The target was peptidyl-prolyl cis-trans isomerase C: MAKTAAALHILVKEEKLALDLLEQIKNGADFGKLAKKHSICPSGKRGGDLGEFRQGQMVPAFDKVVFSCPVLEPTGPLHTQFGYHIIKVLYRN

The starting design was a 67-residue minibinder: RPANSFILQLIFMKLIEKMGLEKYIDELNDLFDDIAEDFEYEGDTEEQEERFEKKAEKALREFAKSQ

Predicted starting complex, target first:
């Protein structure tokens, strides 16, 4: 059975903002509130909630990070053609 | 339940960038939610992505005309 995960996500265009948001989250800021305020992805309005997805359903760079990073620790910024991503994996099965 | 909503969001963001609509991102994120809520998540991933892209492109063109 393919592995699955659930994660929260923020996408911003500038690296400086991504680094600032990541630092705030590490210091206890609410990920969901920051996603609602700053994320340019549609999921931002839902606190960055991506729901549950299978391994391989994300872009390759994300897939590696999501299925290897420590659960519940914010990671990033990950740079892609879309900008700078912050990811927090909630669980993996 | 949208199993592939992240990929659909990236498709939507790619279309926004292609059409030069980035300054309307807040309105367009609301538009995404409207499209995704009514979207039928049937077929495999590739079929879903193709159907979504056509629907989103049409909606974005209509939005652009109204600006």
């Amino acid at each position: 059975m393919a592995k699955t995960a659930a994660a929260l996500h923020i996408l911003v265009k500038e690296e400086k903002l991504a680094l600032d948001l990541l630092e705030q989250i590490k210091n206890g800021a609410d990920f969901g509130k920051l996603a609602k305020k700053h994320s340019i992805c549609p999921s931002g309005k839902r606190g960055g909630d991506l729901g549950e997805f299978r391994q391989g359903q994300m872009v390759p760079a994300f897939d590696k990070v999501v299925f290897s990073c420590p659960v519940l620790e914010p990671t990033g910024p990950l740079h892609t053609q879309f900008g700078y991503h912050i990811i927090k994996v909630l669980y993996r099965n | 339940r949208p199993a592939n909503s992240f990929i659909l969001q990236l498709i939507f963001m790619k279309l926004i960038e292609k059409m030069g609509l980035e300054k309307y991102i807040d309105e367009l994120n609301d538009l995404f939610d409207d499209i995704a809520e009514d979207f039928e998540y049937e077929g495999d991933t590739e079929e879903q992505e193709e159907r979504f892209e056509k629907k989103a492109e049409k909606a974005l063109r209509e939005f652009a005309k109204s600006q």

The site combined a largely hydrophobic pocket, lined by target His9, Leu50, Met58 and Phe62, with a neighbouring stretch from Ile40 to Arg46. The binder's first helix placed Phe6 in the pocket and also reached target Ser43 and Phe82. Its second helix lay against target Pro42 and offered acidic side chains to target Lys45 and Arg46.

All structures and outcomes here were computed rather than measured, with each effect judged by comparing predicted interfaces. Every mutant carried two binder mutations and was compared with the baseline, the best design up to that point.

The first mutant changed alanine 3 to serine and phenylalanine 12 to methionine. Ala3, in the opening loop, only grazed target Glu52, Phe53 and Gln57, while Phe12, on the first helix, had no lasting target contact. The pair was predicted to be detrimental to binding relative to the baseline. The binder could not be placed reliably, and the old contacts did not explain why.

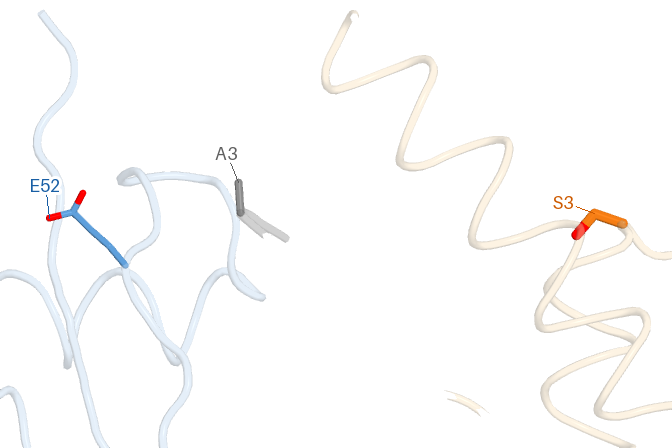
Alanine 3 to serine near target Glu52, overlaid on the earlier pose, with the old side chain gray, the new one orange and target residues blue. The close-ups each come from a single predicted structure, whose polar contacts are dashed; the description keeps to bonds found in a majority of the models.

Next came phenylalanine 12 to isoleucine with asparagine 29 to threonine. Asn29, on the second helix, hydrogen-bonded to the backbone of target Ile40 and rested on Pro42. The binder bearing both underperformed the baseline in the prediction, and its position was uncertain. Both new residues branch at the beta carbon, which may have suited the helices poorly.

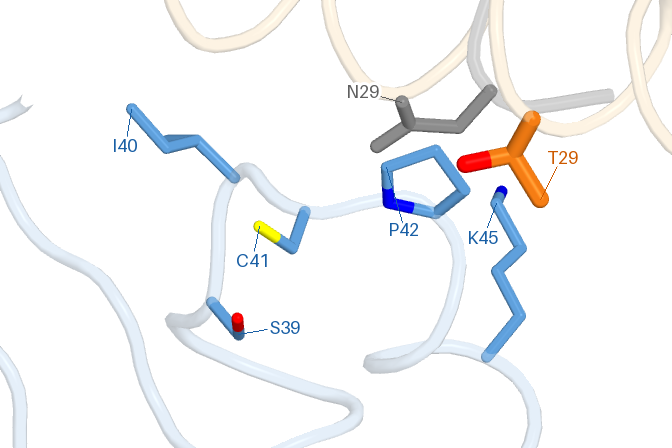
Asparagine 29 to threonine, overlaid on the earlier pose beside target Ile40 and Pro42.

Glutamine 9 to glutamate was paired with asparagine 29 to glutamine. Gln9, on the first helix, lay against target Pro42 and Ser43 and hydrogen-bonded to both the backbone and side chain of that serine. This variant was modelled as a weaker binder than the baseline, with no dependable pose. Losing an amide donor at one position and lengthening the amide at the other may have upset the polar fit.

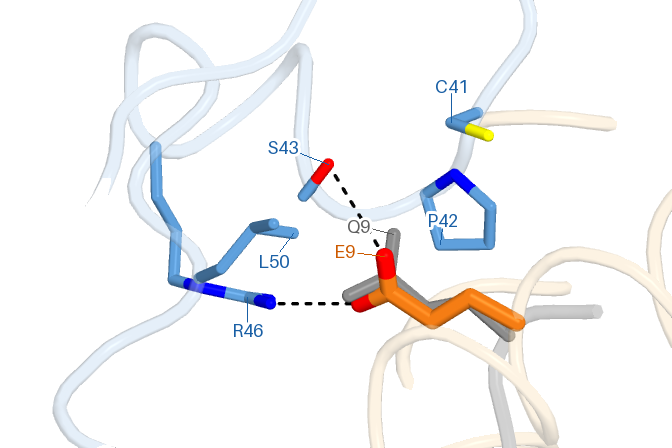
Glutamine 9 to glutamate with target Pro42, Ser43 and Arg46.

Methionine 13 to valine, on the first helix, and asparagine 29 to phenylalanine altered two residues that touched target Ile40. With these made, recognition of the target was expected to improve. Val13 met target Leu11, Ile40 and Cys41, while Phe29 covered target Ile40, Cys41, Pro42 and Lys45. Broader nonpolar contact plausibly outweighed the loss of hydrogen bonds from Asn29 and from binder Asn4 to target Gln57. Both mutations entered the baseline.

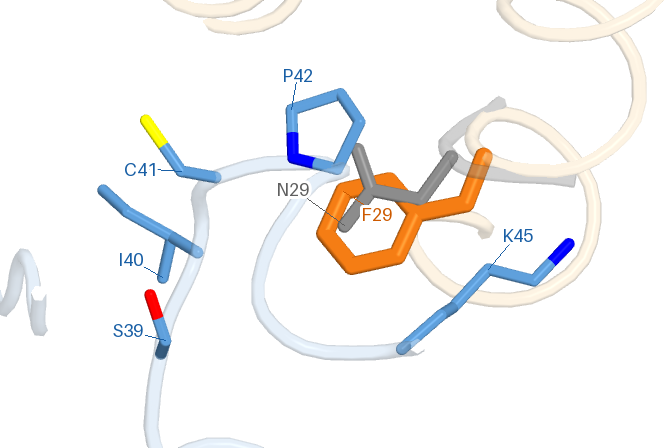
Asparagine 29 to phenylalanine with target Ile40, Cys41, Pro42 and Lys45.

Leucine 10 to phenylalanine and glutamate 17 to aspartate both fell on the first helix. Leu10 leaned on target Phe82, and Glu17 formed a salt bridge with target Lys13. The combination was predicted to be highly detrimental to binding. No convincing complex emerged; the ring may have been too bulky, or the shorter acid unable to reach its partner.

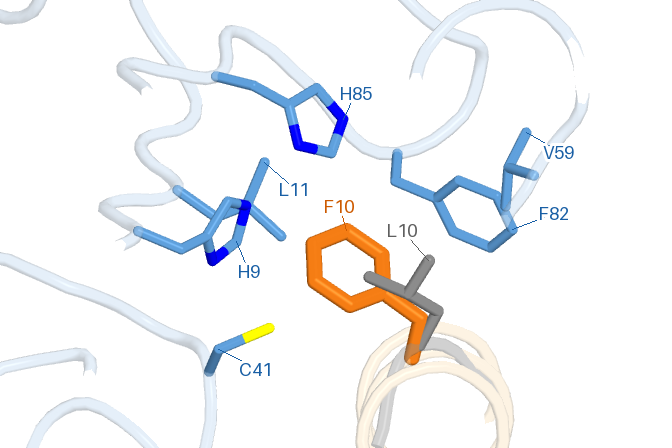
Leucine 10 to phenylalanine, overlaid on the earlier pose near target Phe82 and His85.

Glutamine 9 to leucine and valine 13 to leucine replaced the partner of target Ser43 and the residue nestled against target Leu11, Ile40 and Cys41. The modelled binder greatly underperformed the baseline and found no clear seat. A leucine side chain cannot supply the hydrogen bonds of Gln9, which offered one likely cause, although the new shape at 13 could also have mattered.

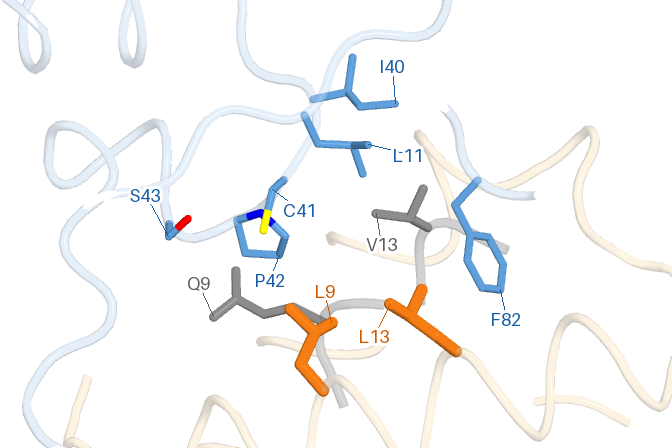
Glutamine 9 to leucine and valine 13 to leucine with target Ile40, Cys41 and Ser43.

Glutamine 9 to glutamate returned, at the contact with target Ser43, alongside phenylalanine 29 to asparagine, which removed the ring over target Pro42. The variant was computed to bind about as well as the baseline, which was retained. Glu9 kept the serine hydrogen bonds and added a salt bridge to target Arg46, while Asn29 bonded to the backbone of target Ile40 and Cys41. The mutations may each have been neutral or may have offset one another.

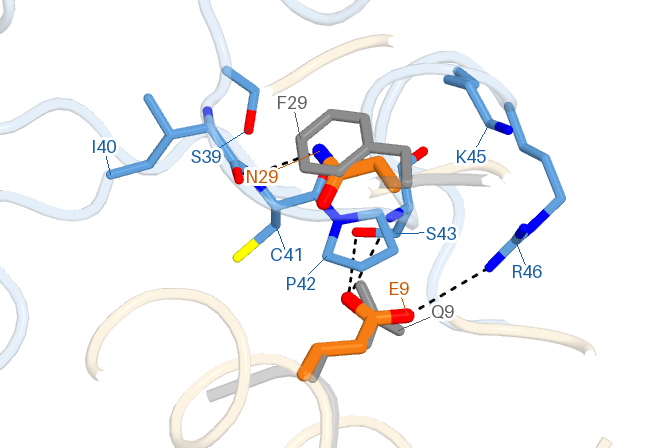
Phenylalanine 29 to asparagine and glutamine 9 to glutamate with target Ile40, Cys41, Ser43 and Arg46.

Proline 2 to histidine accompanied phenylalanine 29 to lysine. Pro2, in the opening loop, had no steady partner, whereas Phe29 spanned target Ile40, Cys41, Pro42 and Lys45. Recognition was predicted to improve greatly, and both mutations were carried forward. Lys29 preserved that packing and added a hydrogen bond to the backbone of target Ser39, while His2 merely brushed target Gln57. Lysine's long carbon chain and polar tip seemed the likelier explanation, though its effect was not isolated.

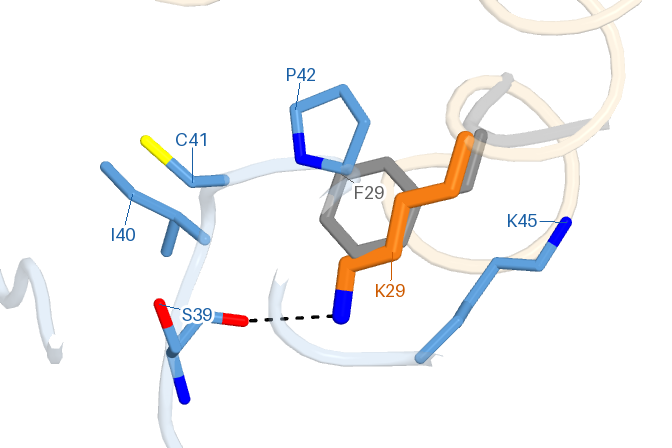
Phenylalanine 29 to lysine with target Ser39, Ile40, Pro42 and Lys45.

The following mutant changed asparagine 4 to histidine and lysine 29 to phenylalanine. In this baseline, loop residue Asn4 again hydrogen-bonded to target Gln57, and Lys29 to target Ser39. The prediction marked the pair as strongly detrimental to binding. His4 scarcely reached Gln57, and Phe29 kept the packing without the backbone bond, so either missing hydrogen bond could have contributed.

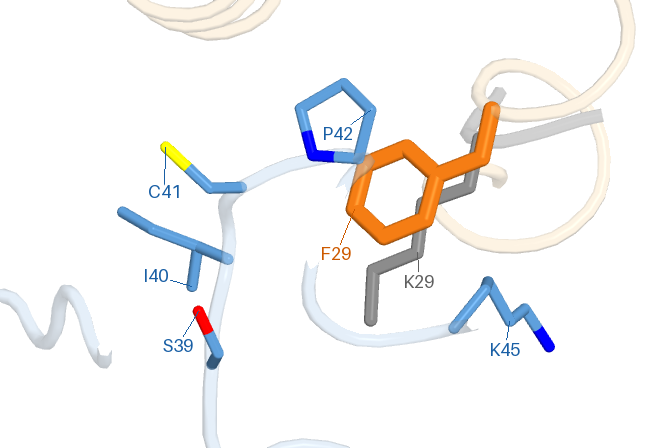
Lysine 29 to phenylalanine with target Ser39, Ile40 and Pro42.

Leucine 10 to alanine was combined with aspartate 33 to isoleucine. Leu10 touched target Phe82, and Asp33, on the second helix, formed salt bridges with target Lys45 and Arg46. This binder fell far short of the baseline in the prediction and could not be positioned with confidence. It probably suffered from reduced hydrophobic contact, lost charge pairing, or both.

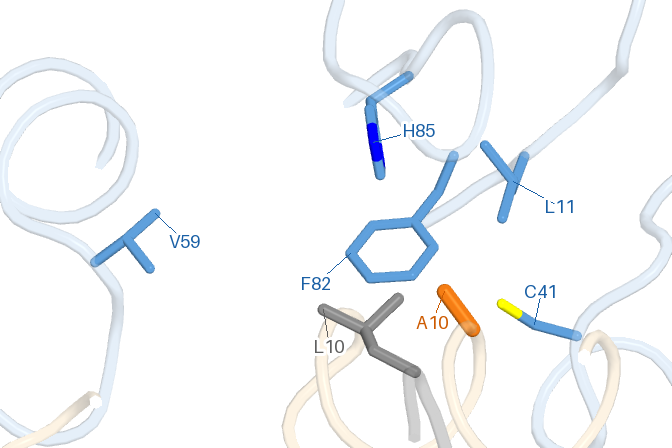
Leucine 10 to alanine with target Phe82 and His85.

Phenylalanine 6 to alanine and isoleucine 25 to valine shortened the pocket residue and a second-helix contact with target Ile40. The variant was predicted to be a weaker binder than the baseline. Ala6 still touched target Leu50 and Met58 but no longer His9 or Phe62, suggesting an underfilled pocket. Val25 kept its contact, although binder Lys14 parted from target Phe82 and binder Lys29 from target Ile40.

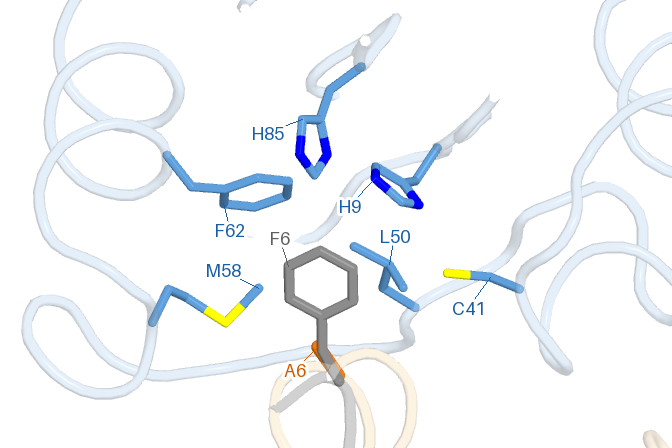
Phenylalanine 6 to alanine with target His9, Leu50, Met58 and Phe62.

Glutamine 9 to glutamate was then tried with lysine 29 to phenylalanine, changing the hydrogen-bond partners of target Ser43 and Ser39. Recognition was expected to deteriorate sharply. Glu9 held the Ser43 bonds and bridged to target Arg46, but Phe29 offered only packing. The added salt bridge apparently could not compensate, consistent with a useful role for the lysine's backbone bond.

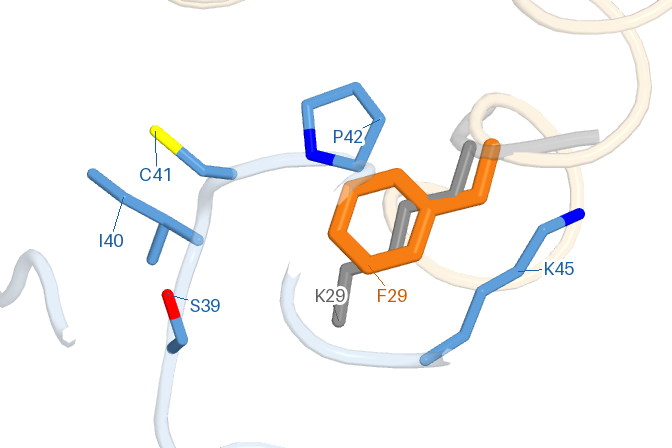
Lysine 29 to phenylalanine beside target Ser39, Cys41 and Lys45.

Glutamine 9 to threonine and phenylalanine 32 to tyrosine altered two residues resting on target Pro42, one from each helix. Together they were predicted to be very harmful to binding relative to the baseline. The resulting pose was too uncertain to read, but threonine may have been too short to reproduce the bonds to target Ser43.

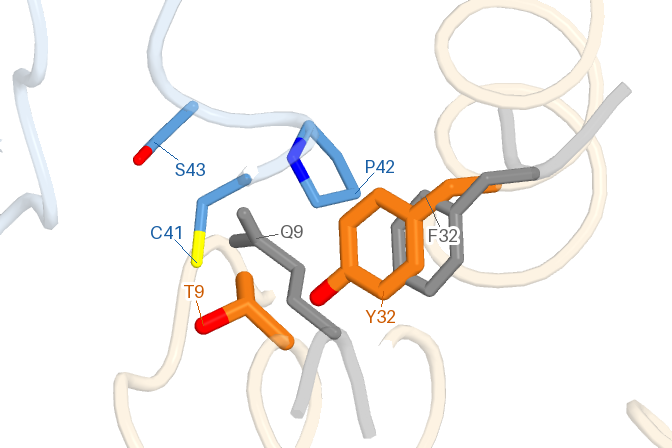
Glutamine 9 to threonine and phenylalanine 32 to tyrosine with target Cys41, Pro42 and Ser43.

Valine 13 to leucine came with lysine 29 to glutamine. Both old residues lay against target Ile40 and Cys41, and Lys29 also bonded to target Ser39. The binder bearing them underperformed the baseline by a wide computed margin and lacked a trustworthy pose. Each mutation had already appeared in another mutant that could not be placed, so either might have fitted this stretch poorly.

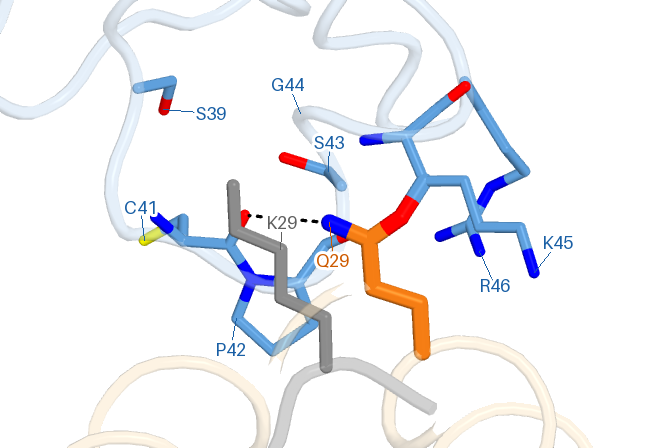
Lysine 29 to glutamine with target Ser39, Cys41, Pro42 and Lys45.

Phenylalanine 6 to tyrosine and phenylalanine 32 to leucine changed the rings in the pocket and on target Pro42, respectively. This variant was modelled as a much weaker binder than the baseline, with no settled placement. Burying a hydroxyl in the pocket may have been costly, as may removing an aromatic face from the proline.

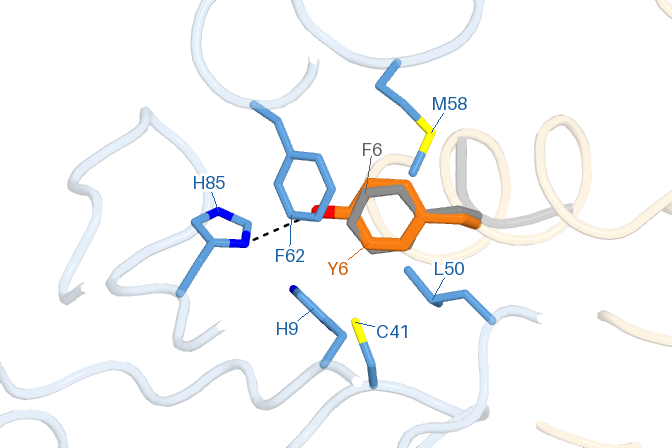
Phenylalanine 6 to tyrosine with target His9, Leu50, Met58 and Phe62.

The same pocket and proline contacts were then varied by phenylalanine 6 to leucine and phenylalanine 32 to tyrosine. Recognition was predicted to improve, and both joined the baseline. Leu6 kept the pocket contacts and added target Val59, while Tyr32 stayed on target Pro42. Binder Asn4, Gln9 and Leu10 gained contacts with target Leu50, Cys41 and His85, respectively, though binder Ile25 left target Ile40. The smaller leucine may have let the first helix settle closer, but a contribution from tyrosine could not be excluded.

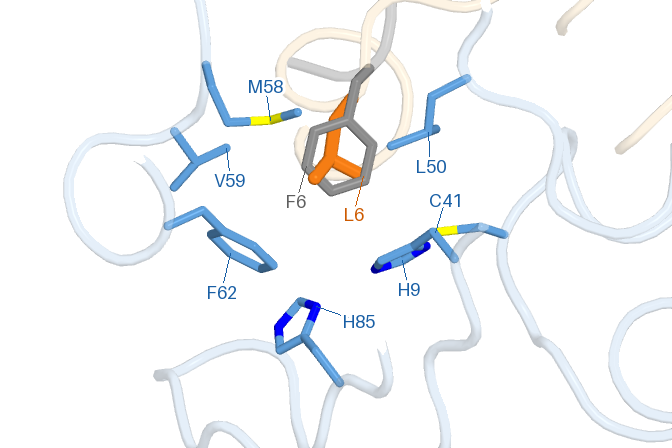
Phenylalanine 6 to leucine with target His9, Leu50, Met58, Val59 and Phe62.

Asparagine 4 to valine was paired with glutamine 9 to glutamate. Asn4 now hydrogen-bonded to target Arg46 and touched Leu50, while Gln9 lay along target Cys41, Pro42 and Ser43. The pair was computed to be detrimental to binding. Val4 packed against target Leu50 and formed a backbone-to-backbone hydrogen bond with it, and Glu9 bridged to Arg46. However, binder positions 9, 10 and 14 lost target Cys41, His85 and Phe82, respectively, suggesting a less snug helix.

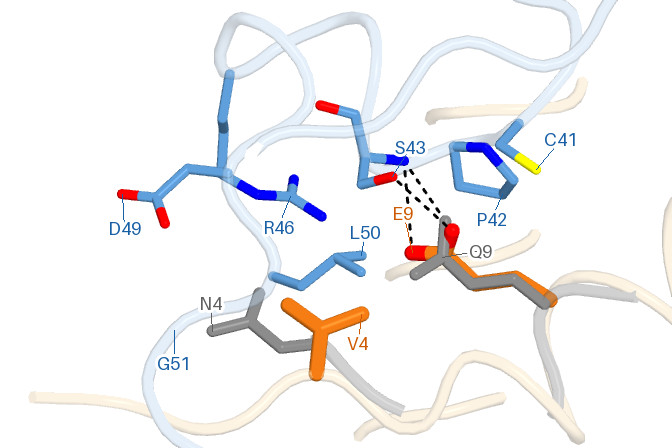
Glutamine 9 to glutamate and asparagine 4 to valine with target Ser43, Arg46 and Leu50.

Asparagine 4 to valine and leucine 6 to methionine replaced the loop's link to target Arg46 and the pocket residue. The modelled binder underperformed the baseline. Val4 again bonded to the backbone of target Leu50, and binder Arg1 gained a salt bridge to target Asp49 and contact with Gly51. Met6 kept target His9, Met58 and Phe62 but missed Leu50 and Val59, so poorer pocket filling or the missing Asn4 bond may have outweighed the gains.

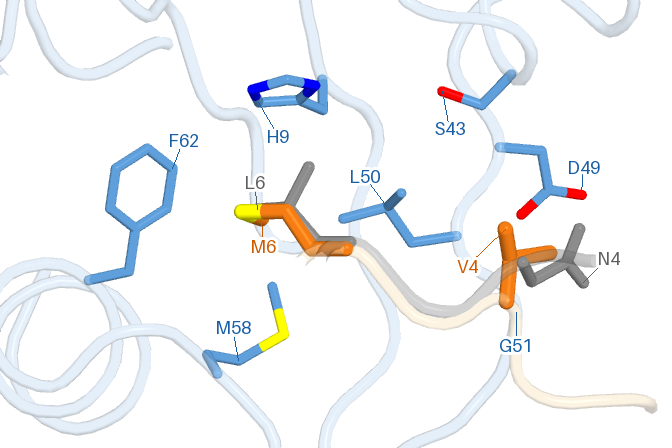
Leucine 6 to methionine and asparagine 4 to valine with target His9, Leu50, Met58 and Phe62.

Asparagine 4 to valine was also combined with isoleucine 7 to tyrosine, at a first-helix position that touched target Val59. The variant was predicted to bind more weakly than the baseline. Tyr7 reached target Met58 as well as Val59, and Val4 made the same backbone bond, but binder Leu10 lost target His85. Every Val4 mutant had given up the asparagine's bond to target Arg46, a plausible common cause that was never tested alone.

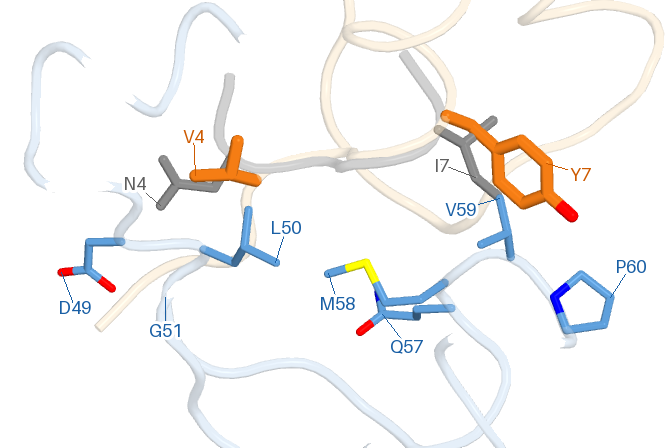
Isoleucine 7 to tyrosine and asparagine 4 to valine with target Leu50, Met58 and Val59.

The best design was the baseline that introduced Leu6 and Tyr32 while retaining His2, Val13 and Lys29. It had a confidently modelled interface and was predicted to bind far better than the start.

Its sequence was: RHANSLILQLIFVKLIEKMGLEKYIDELKDLYDDIAEDFEYEGDTEEQEERFEKKAEKALREFAKSQ

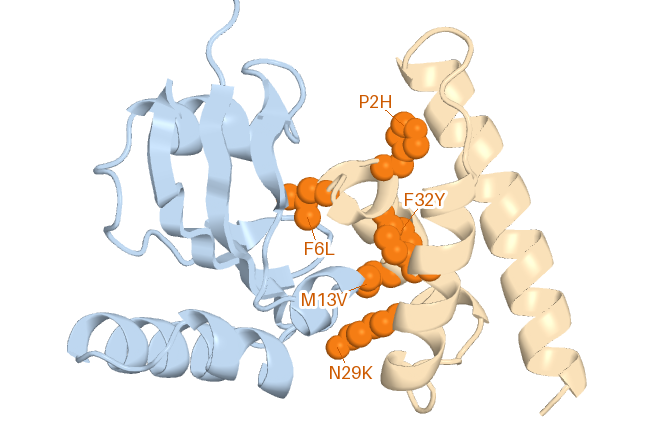
The whole final complex, with the target pale blue, the binder pale orange and side chains that differ from the start shown as orange spheres.

For this target, the predictions favored a hydrophobic first helix with carefully sized side chains. The pocket of target His9, Leu50, Met58, Val59 and Phe62 was best served by a design with leucine at binder position 6. Phenylalanine was workable there, whereas mutants carrying alanine, methionine or tyrosine lost ground. Binder Leu10 against target Phe82 and His85, and a compact Val13 against target Ile40 and Cys41, extended that face, supported by binder Ile7 and Lys14.

Around this core, the predictions favored residues that both packed and hydrogen-bonded: Gln9 at target Ser43, Lys29 reaching the backbone of target Ser39, and Asn4 between target Arg46 and Leu50. They also favored designs with an aromatic ring at binder position 32 over target Pro42, and acids at 17, 30 and 33 facing target Lys13, Lys45 and Arg46.

Because mutations came in pairs, individual preferences remained inferences. With that limit, the predictions argued against alanine or phenylalanine at binder position 10, leucine at 13, leucine or threonine at 9, threonine or glutamine at 29, isoleucine at 33, and valine or histidine at 4. They also gave little reason to pursue a new contact for its own sake: Glu9 repeatedly formed an extra salt bridge, yet no mutant carrying it was predicted to surpass its baseline.